# Designing a nanobody against a Caulobacter MmcQ/YjbR protein

The target is an MmcQ/YjbR family DNA-binding protein from Caulobacter: MTPEAFRKLVLSFPRAREREVLGTREYRVRDRAFATWGWPQDGWITVKVPASEQEAFIRRYAACQSIPGRPGVMRLYLADVEENDIRPVVDAAWKLAVALD

The starting binder is a nanobody: EVQLVESGGGLVQPGGSLRLSCAASGSTITDYTMAWYRQAPGKGRELVAGIGVLGSTKYADSVKGRFTISRDNAKNTLYLQMNSLRPEDTAVYYCAFRYLSLGSRPSRVYWGQGTLVTVSS

The predicted pose of the binder on its target:
Amino acid sequence: MTPEAFRKLVLSFPRAREREVLGTREYRVRDRAFATWGWPQDGWITVKVPASEQEAFIRRYAACQSIPGRPGVMRLYLADVEENDIRPVVDAAWKLAVALD
Amino acid sequence: EVQLVESGGGLVQPGGSLRLSCAASGSTITDYTMAWYRQAPGKGRELVAGIGVLGSTKYADSVKGRFTISRDNAKNTLYLQMNSLRPEDTAVYYCAFRYLSLGSRPSRVYWGQGTLVTVSS
Repeated sequence: MTPEAFRKLVLSFPRAREREVLGTREYRVRDRAFATWGWPQDGWITVKVPASEQEAFIRRYAACQSIPGRPGVMRLYLADVEENDIRPVVDAAWKLAVALD
Repeated sequence: EVQLVESGGGLVQPGGSLRLSCAASGSTITDYTMAWYRQAPGKGRELVAGIGVLGSTKYADSVKGRFTISRDNAKNTLYLQMNSLRPEDTAVYYCAFRYLSLGSRPSRVYWGQGTLVTVSS
């Protein structure tokens, strides 16, 4: 999917806001960032889900990759994913940010 | 407690070159998005060049082809090679590091104190 489609998807979640940080986009609820675009580099996104749910996402979606030392954090190359595949991941990330709030 | 120290600024004639360095202490730089910003007198701070965690680079249009951002993870240091310098490149140059912080705390950006570059005949 495109970076603009991803942006629209993430901002469709209640209270989600976008911030530019050093040429990347950060998506947060209040002070809790739950998704990014442009990390670890352009074309990539990251999401933070509950660590207990991470393995199920990786098993279901080949595009989900773990990041060593960062439980619950996954990265995806955005061009390799479709909206219907990424929406459950973004929903889980948003729910975690709201719950920790 | 990441501390950033810029160096390599100075006075140079138009067409000259300088290499800026930003030495980091208190953390390794492998997990950071890093950038150089500059601020000319009476102007806002602007992005000059950025480098992602996996090494992708970005440049302001005004510096493309003249400036090169790089890093040395073993030396924990960010660099900016500046060639074909022009008077409009005169500014205080700052390095900035951002650690990705998802779900635990707000993202934080660490700034250096700056190094002055003056391009004048």

The site spans the target's L22 loop with neighbouring V21 and E26, its loop from G38 to D42, a strand surface around F34 and V47, and R70. Numbering runs sequentially along each chain, without an antibody scheme. All structures and effects here come from computation, not from experiment. Each variant is compared with the template, the best design so far.

## G52K and Y99R

In the binder, G52 of CDR2 only grazes target P40, while Y99 of CDR3 rests on target R70. Is predicted binding better or worse with G52K and Y99R?

Result: Much better, and this becomes the template. K52 forms a salt bridge with target D42, lies against Q41 and hydrogen-bonds to the backbone of G23 and G38. R99 puts like charge near target R70. The lysine, tying two target loops together, is the likelier source of the gain, though neither substitution is tested alone.

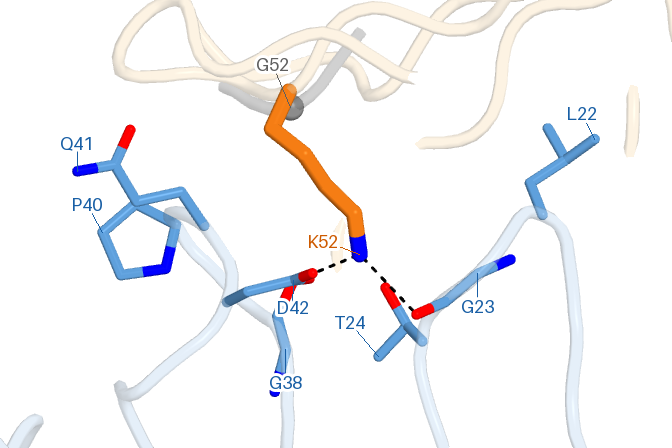
G52K beside target G23, G38, Q41 and D42, with the old side chain gray, the new one orange and target residues blue. Dashes in these pictures mark polar contacts in a single prediction; a bond that most other predictions lack is treated as absent in the text.

## T33R and L102M

Binder T33, in CDR1, touches target L22. Binder L102, in CDR3, lies on the target strands, including F34, V47 and V73. Do T33R and L102M do anything to predicted binding?

Result: Yes, they weaken it greatly. No reliable binding mode emerges, so there are no new contacts to read, and either substitution could be responsible.

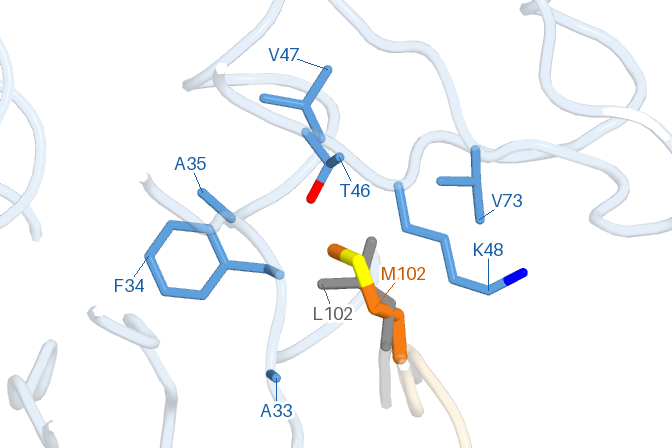
L102M with target F34, V47, K48 and V73.

## T33R and S104R

Binder T33 sits on target L22, and S104 in CDR3 only brushes target D31 and R32. What is the predicted net effect of T33R with S104R?

Result: A large loss, again without a dependable model of the complex. The shared R33 is the suspect. Binder R98 already occupies target V21, L22 and E26, so a second arginine there might be crowded and repelled.

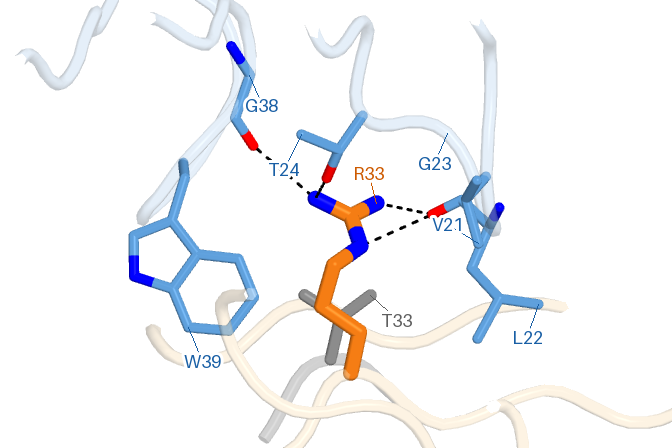
T33R with target V21, L22, T24 and W39.

## T33R and V53P

Besides T33 on target L22, consider binder V53 in CDR2, which leans on target W39 and P40 and makes a backbone hydrogen bond to P40. Is binding expected to be better or worse with T33R and V53P?

Result: Much worse, and the binder cannot be placed with confidence. Having failed with three different partners, R33 seems ill suited to this template.

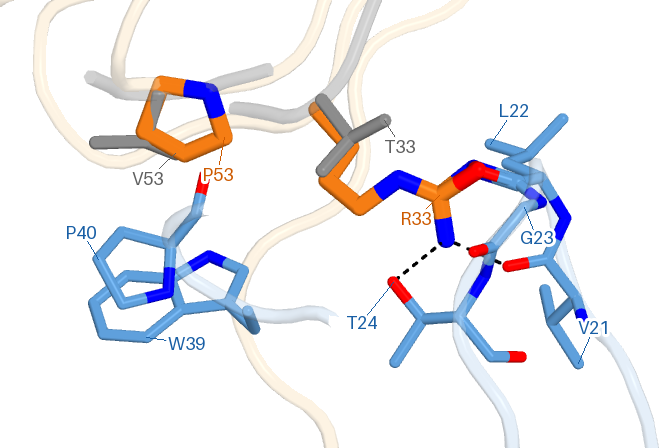
T33R and V53P with target V21, L22, W39 and P40.

## K52T and P106W

Binder K52 links target G23, G38, Q41 and D42, while P106 in CDR3 skims target R28. Do K52T and P106W change predicted binding?

Result: Yes, they weaken it. T52 keeps Q41 and hydrogen-bonds to the target's P40 backbone, but gives up the salt bridge and the bonds to G23 and G38. W106 hardly meets target D31. Threonine probably lacks the reach and charge this spot rewards.

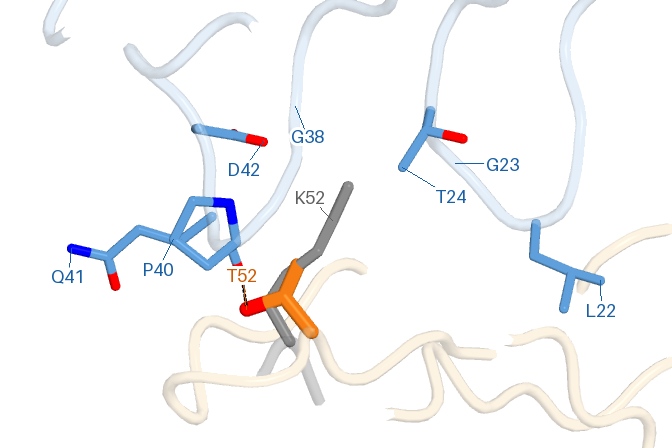
K52T with target G23, G38, P40, Q41 and D42.

## V53R and R98Q

Binder V53 rests on target W39 and P40. R98, in CDR3, covers target V21 and L22 and pairs with E26, though it lies near the like-charged R28. What is the modelled net effect of V53R with R98Q?

Result: A large loss, with no trustworthy pose. A long, charged residue may fit poorly against the target's tryptophan and proline, and glutamine cannot make the salt bridge. The two explanations cannot be separated.

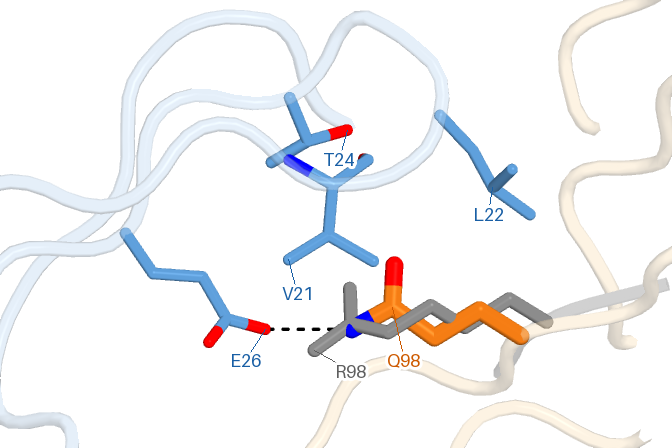
R98Q with target V21, L22, T24 and E26.

## V53P and L102M

Binder V53 meets target W39 and P40, and L102 covers the strand surface. Is predicted binding better or worse with V53P and L102M?

Result: Neither; it is about unchanged, and the template stays. P53 keeps the packing but loses the backbone bond, as proline has no amide hydrogen to donate. M102 retains target F34, T46, V47, K48 and V73. Both substitutions appear tolerable, which points further to R33 in the earlier failures.

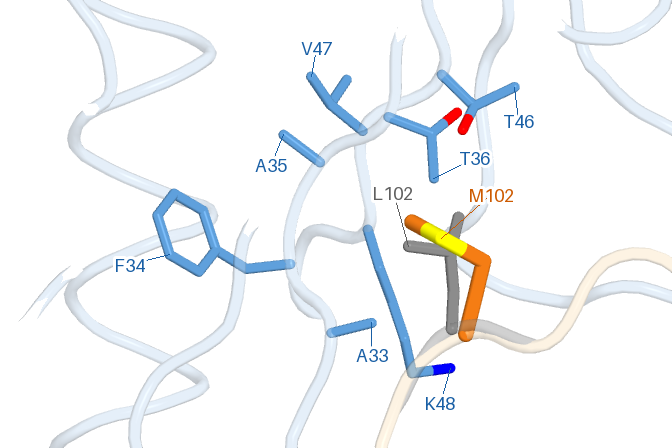
L102M with target F34, T46, V47 and K48.

## V53P and R98S

Again binder V53 lies on target W39 and P40, while R98 spans V21, L22 and E26. Do V53P and R98S affect predicted binding?

Result: Yes, they strengthen it, and both enter the template. P53 keeps W39 and P40, and S98 still touches L22. The salt bridge is gone, but binder S107 now hydrogen-bonds to target E26, and binder V109 reaches L22. Removing a bulky charge near target R28 may let CDR3 settle, although P53 could contribute too.

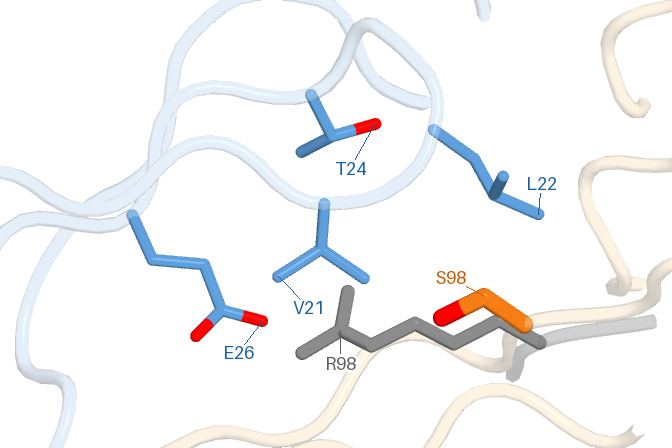
R98S with target V21, L22 and E26.

## L100K and S107W

In CDR3, L100 lies against target T36, W39 and R70, with a backbone hydrogen bond to R70. Binder S107 touches target V21 and bonds to E26. What net effect is predicted for L100K with S107W?

Result: A large loss, and no convincing complex forms. Lysine would bring charge to a partly nonpolar patch beside an arginine, and tryptophan would replace a small hydroxyl with a bulky ring. Either could be the cause.

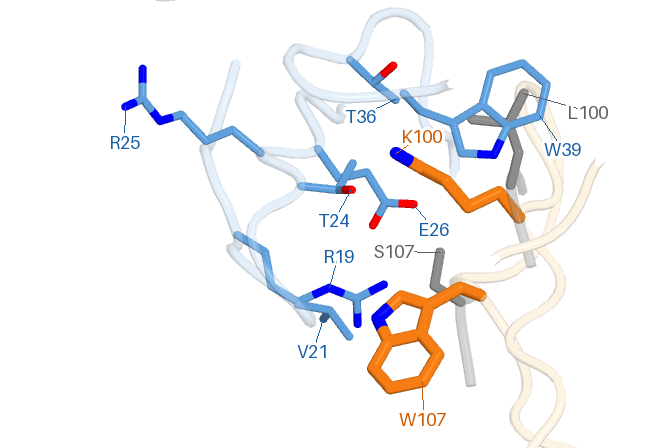
L100K and S107W with target V21, E26, T36 and W39.

## P53S and S107E

Binder P53 sits against target W39 and P40, and S107 bonds to target E26. Is modelled binding better or worse with P53S and S107E?

Result: Much worse. S53 hydrogen-bonds to the P40 backbone but loses the packing, and E107 makes only glancing contact with target R19 and E26. Polar bonds may not compensate for nonpolar contact at 53, and E26 probably repels another carboxylate.

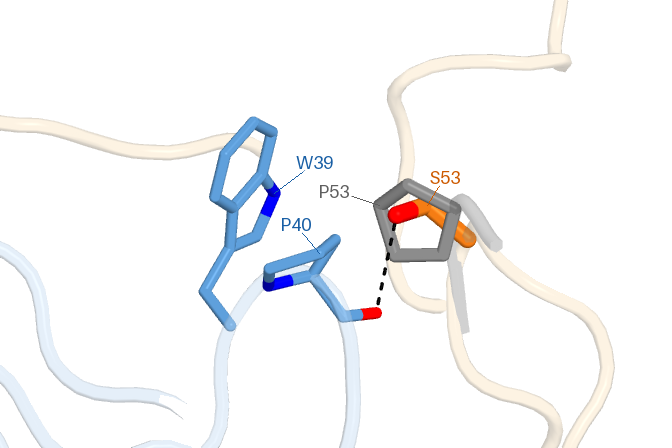
P53S with target W39 and P40.

## L100Y and G103A

Binder L100 contacts target T36, W39 and R70, and G103 in CDR3 pairs backbone to backbone with target A33. Do L100Y and G103A alter expected binding?

Result: Yes, they weaken it greatly. Y100 adds a hydrogen bond to target T46 and keeps its backbone bond to R70, though it stops packing there. A103 loses the A33 bond and merely grazes target K48. That pairing may need a backbone shape that glycine adopts more easily, but tyrosine could share the blame.

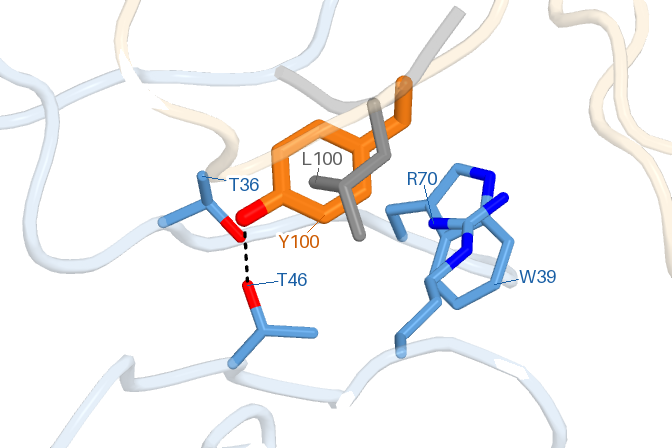
L100Y with target T36, W39, T46 and R70.

## T33R and L102M

The template now carries P53 and S98. Its T33 touches target L22, and its L102 touches target A33, F34, A35, K48 and V73. What is the predicted net effect of T33R with L102M here?

Result: A net gain, and both are carried forward. R33 forms a salt bridge with target E26, bonds to the V21 backbone and lies along V21, L22, T24 and W39. M102 extends to target T36, T46 and V47 and adds a backbone bond to K48.

Why did the same pair fail before? R33 takes over much of what R98 once contacted, so the two arginines probably competed for one place. P53 alone did not rescue R33, which suggests that S98 makes the room.

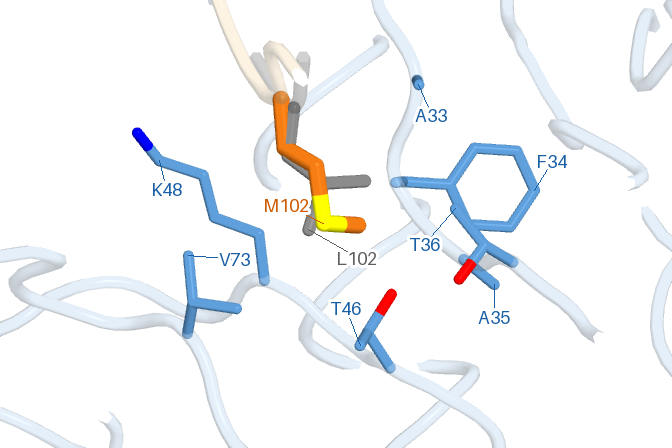
L102M with target A33, F34, T36, T46 and K48.

## S98A and S107H

Binder S98 touches target L22, and S107 bonds to target E26. Is predicted binding better or worse with S98A and S107H?

Result: Much worse. A98 keeps L22, but H107 finds no lasting partner, and binder L100 shifts from target E26 and T36 toward R70. The change at 107 is the likelier cause, though the hydroxyl at 98 might also support the loop.

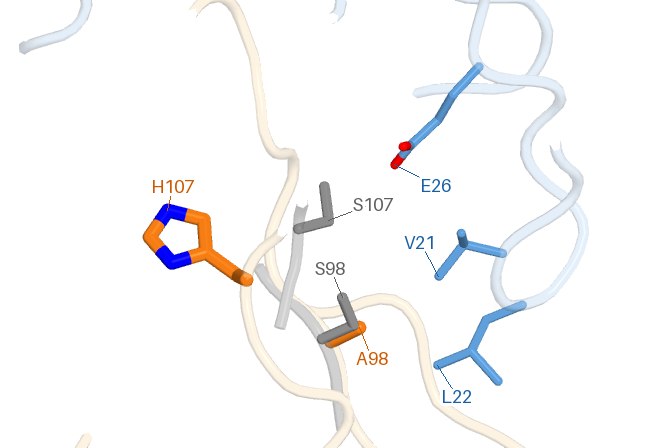
S98A and S107H with target V21, L22 and E26.

## D31Y and R33Y

In CDR1, binder D31 forms a salt bridge with target R70, and R33 forms one with target E26. Do D31Y and R33Y do anything to computed binding?

Result: Yes, they weaken it greatly, leaving the binder's position uncertain. Tyrosine can replace neither charge, so CDR1 presumably loses both anchors.

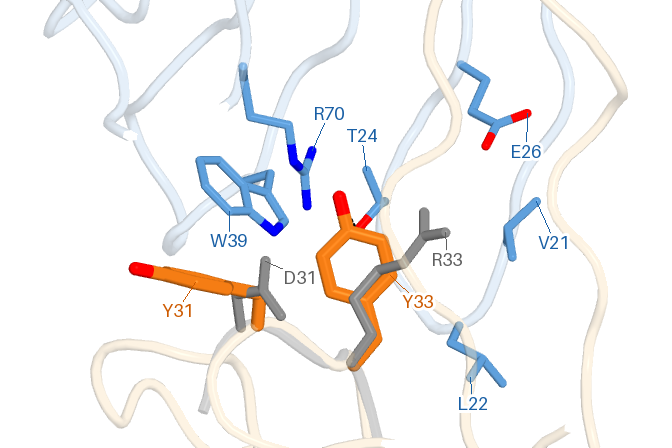
R33Y and D31Y with target L22, E26, W39 and R70.

## R33K and S98L

Binder R33 engages target V21, L22, T24, E26 and W39, and S98 also touches L22. What net effect is expected from R33K with S98L?

Result: A large loss, without a credible pose. Lysine keeps the charge but lacks arginine's flat, multiply bonding tip, and leucine may refill the space that position 33 needs. Neither is isolated.

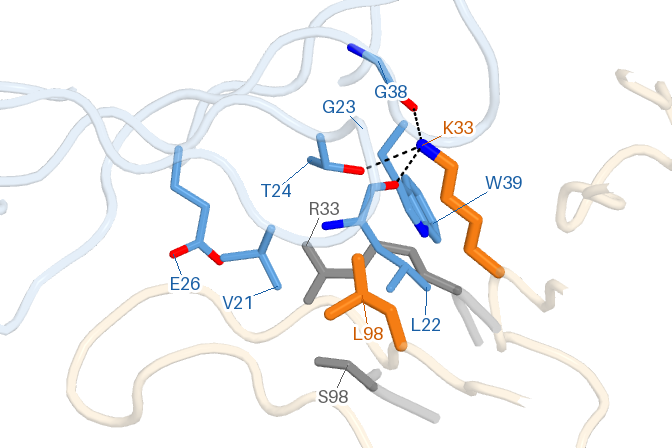
R33K and S98L with target V21, L22, E26 and W39.

## D31A and K52R

Binder D31 pairs with target R70, and K52 connects target G23, G38, Q41 and D42. Is predicted binding better or worse with D31A and K52R?

Result: Much worse. A31 loses the salt bridge and scarcely reaches target W39. R52 keeps G23, Q41 and D42 but lets go of G38, while binder R33 trades its bond to target V21 for one to T24. The lost charge pair is a plausible cause, perhaps compounded by arginine's poorer fit at 52.

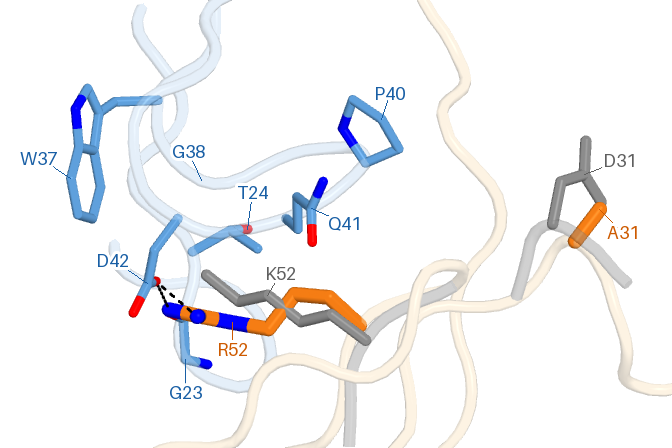
K52R and D31A, with target G23, G38, Q41 and D42 drawn.

## What this target wants from a binder

The best design carries T33R, G52K, V53P, R98S, Y99R and L102M, and is predicted to bind far better than the start, with a confidently modelled interface: EVQLVESGGGLVQPGGSLRLSCAASGSTITDYRMAWYRQAPGKGRELVAGIKPLGSTKYADSVKGRFTISRDNAKNTLYLQMNSLRPEDTAVYYCAFSRLSMGSRPSRVYWGQGTLVTVSS

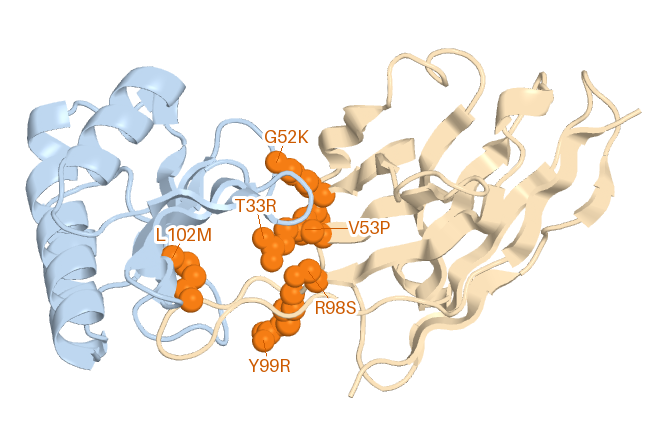
The final complex, with the target pale blue, the binder pale orange and side chains that differ from the start as orange spheres.

The predictions favor complementary charges: binder D31 against target R70, R33 against E26, and K52 against D42, where lysine also reaches the backbone of two loops. They favor a compact nonpolar residue at binder position 53 against target W39 and P40, leucine at 100, and methionine or leucine at 102 on the strands. Small residues complete CDR3, with serine at 98, glycine at 103 pairing with target A33, and serine at 107 bonding to target E26.

They disfavor arginine at 33 together with a large residue at 98, removal of the salt-bridging charges, polar side chains at 53, and bulky or acidic ones at 107. Because substitutions come in pairs, these preferences remain inferences. The broadest lesson is that a substitution that fails on one template may suit another once a neighbour makes room.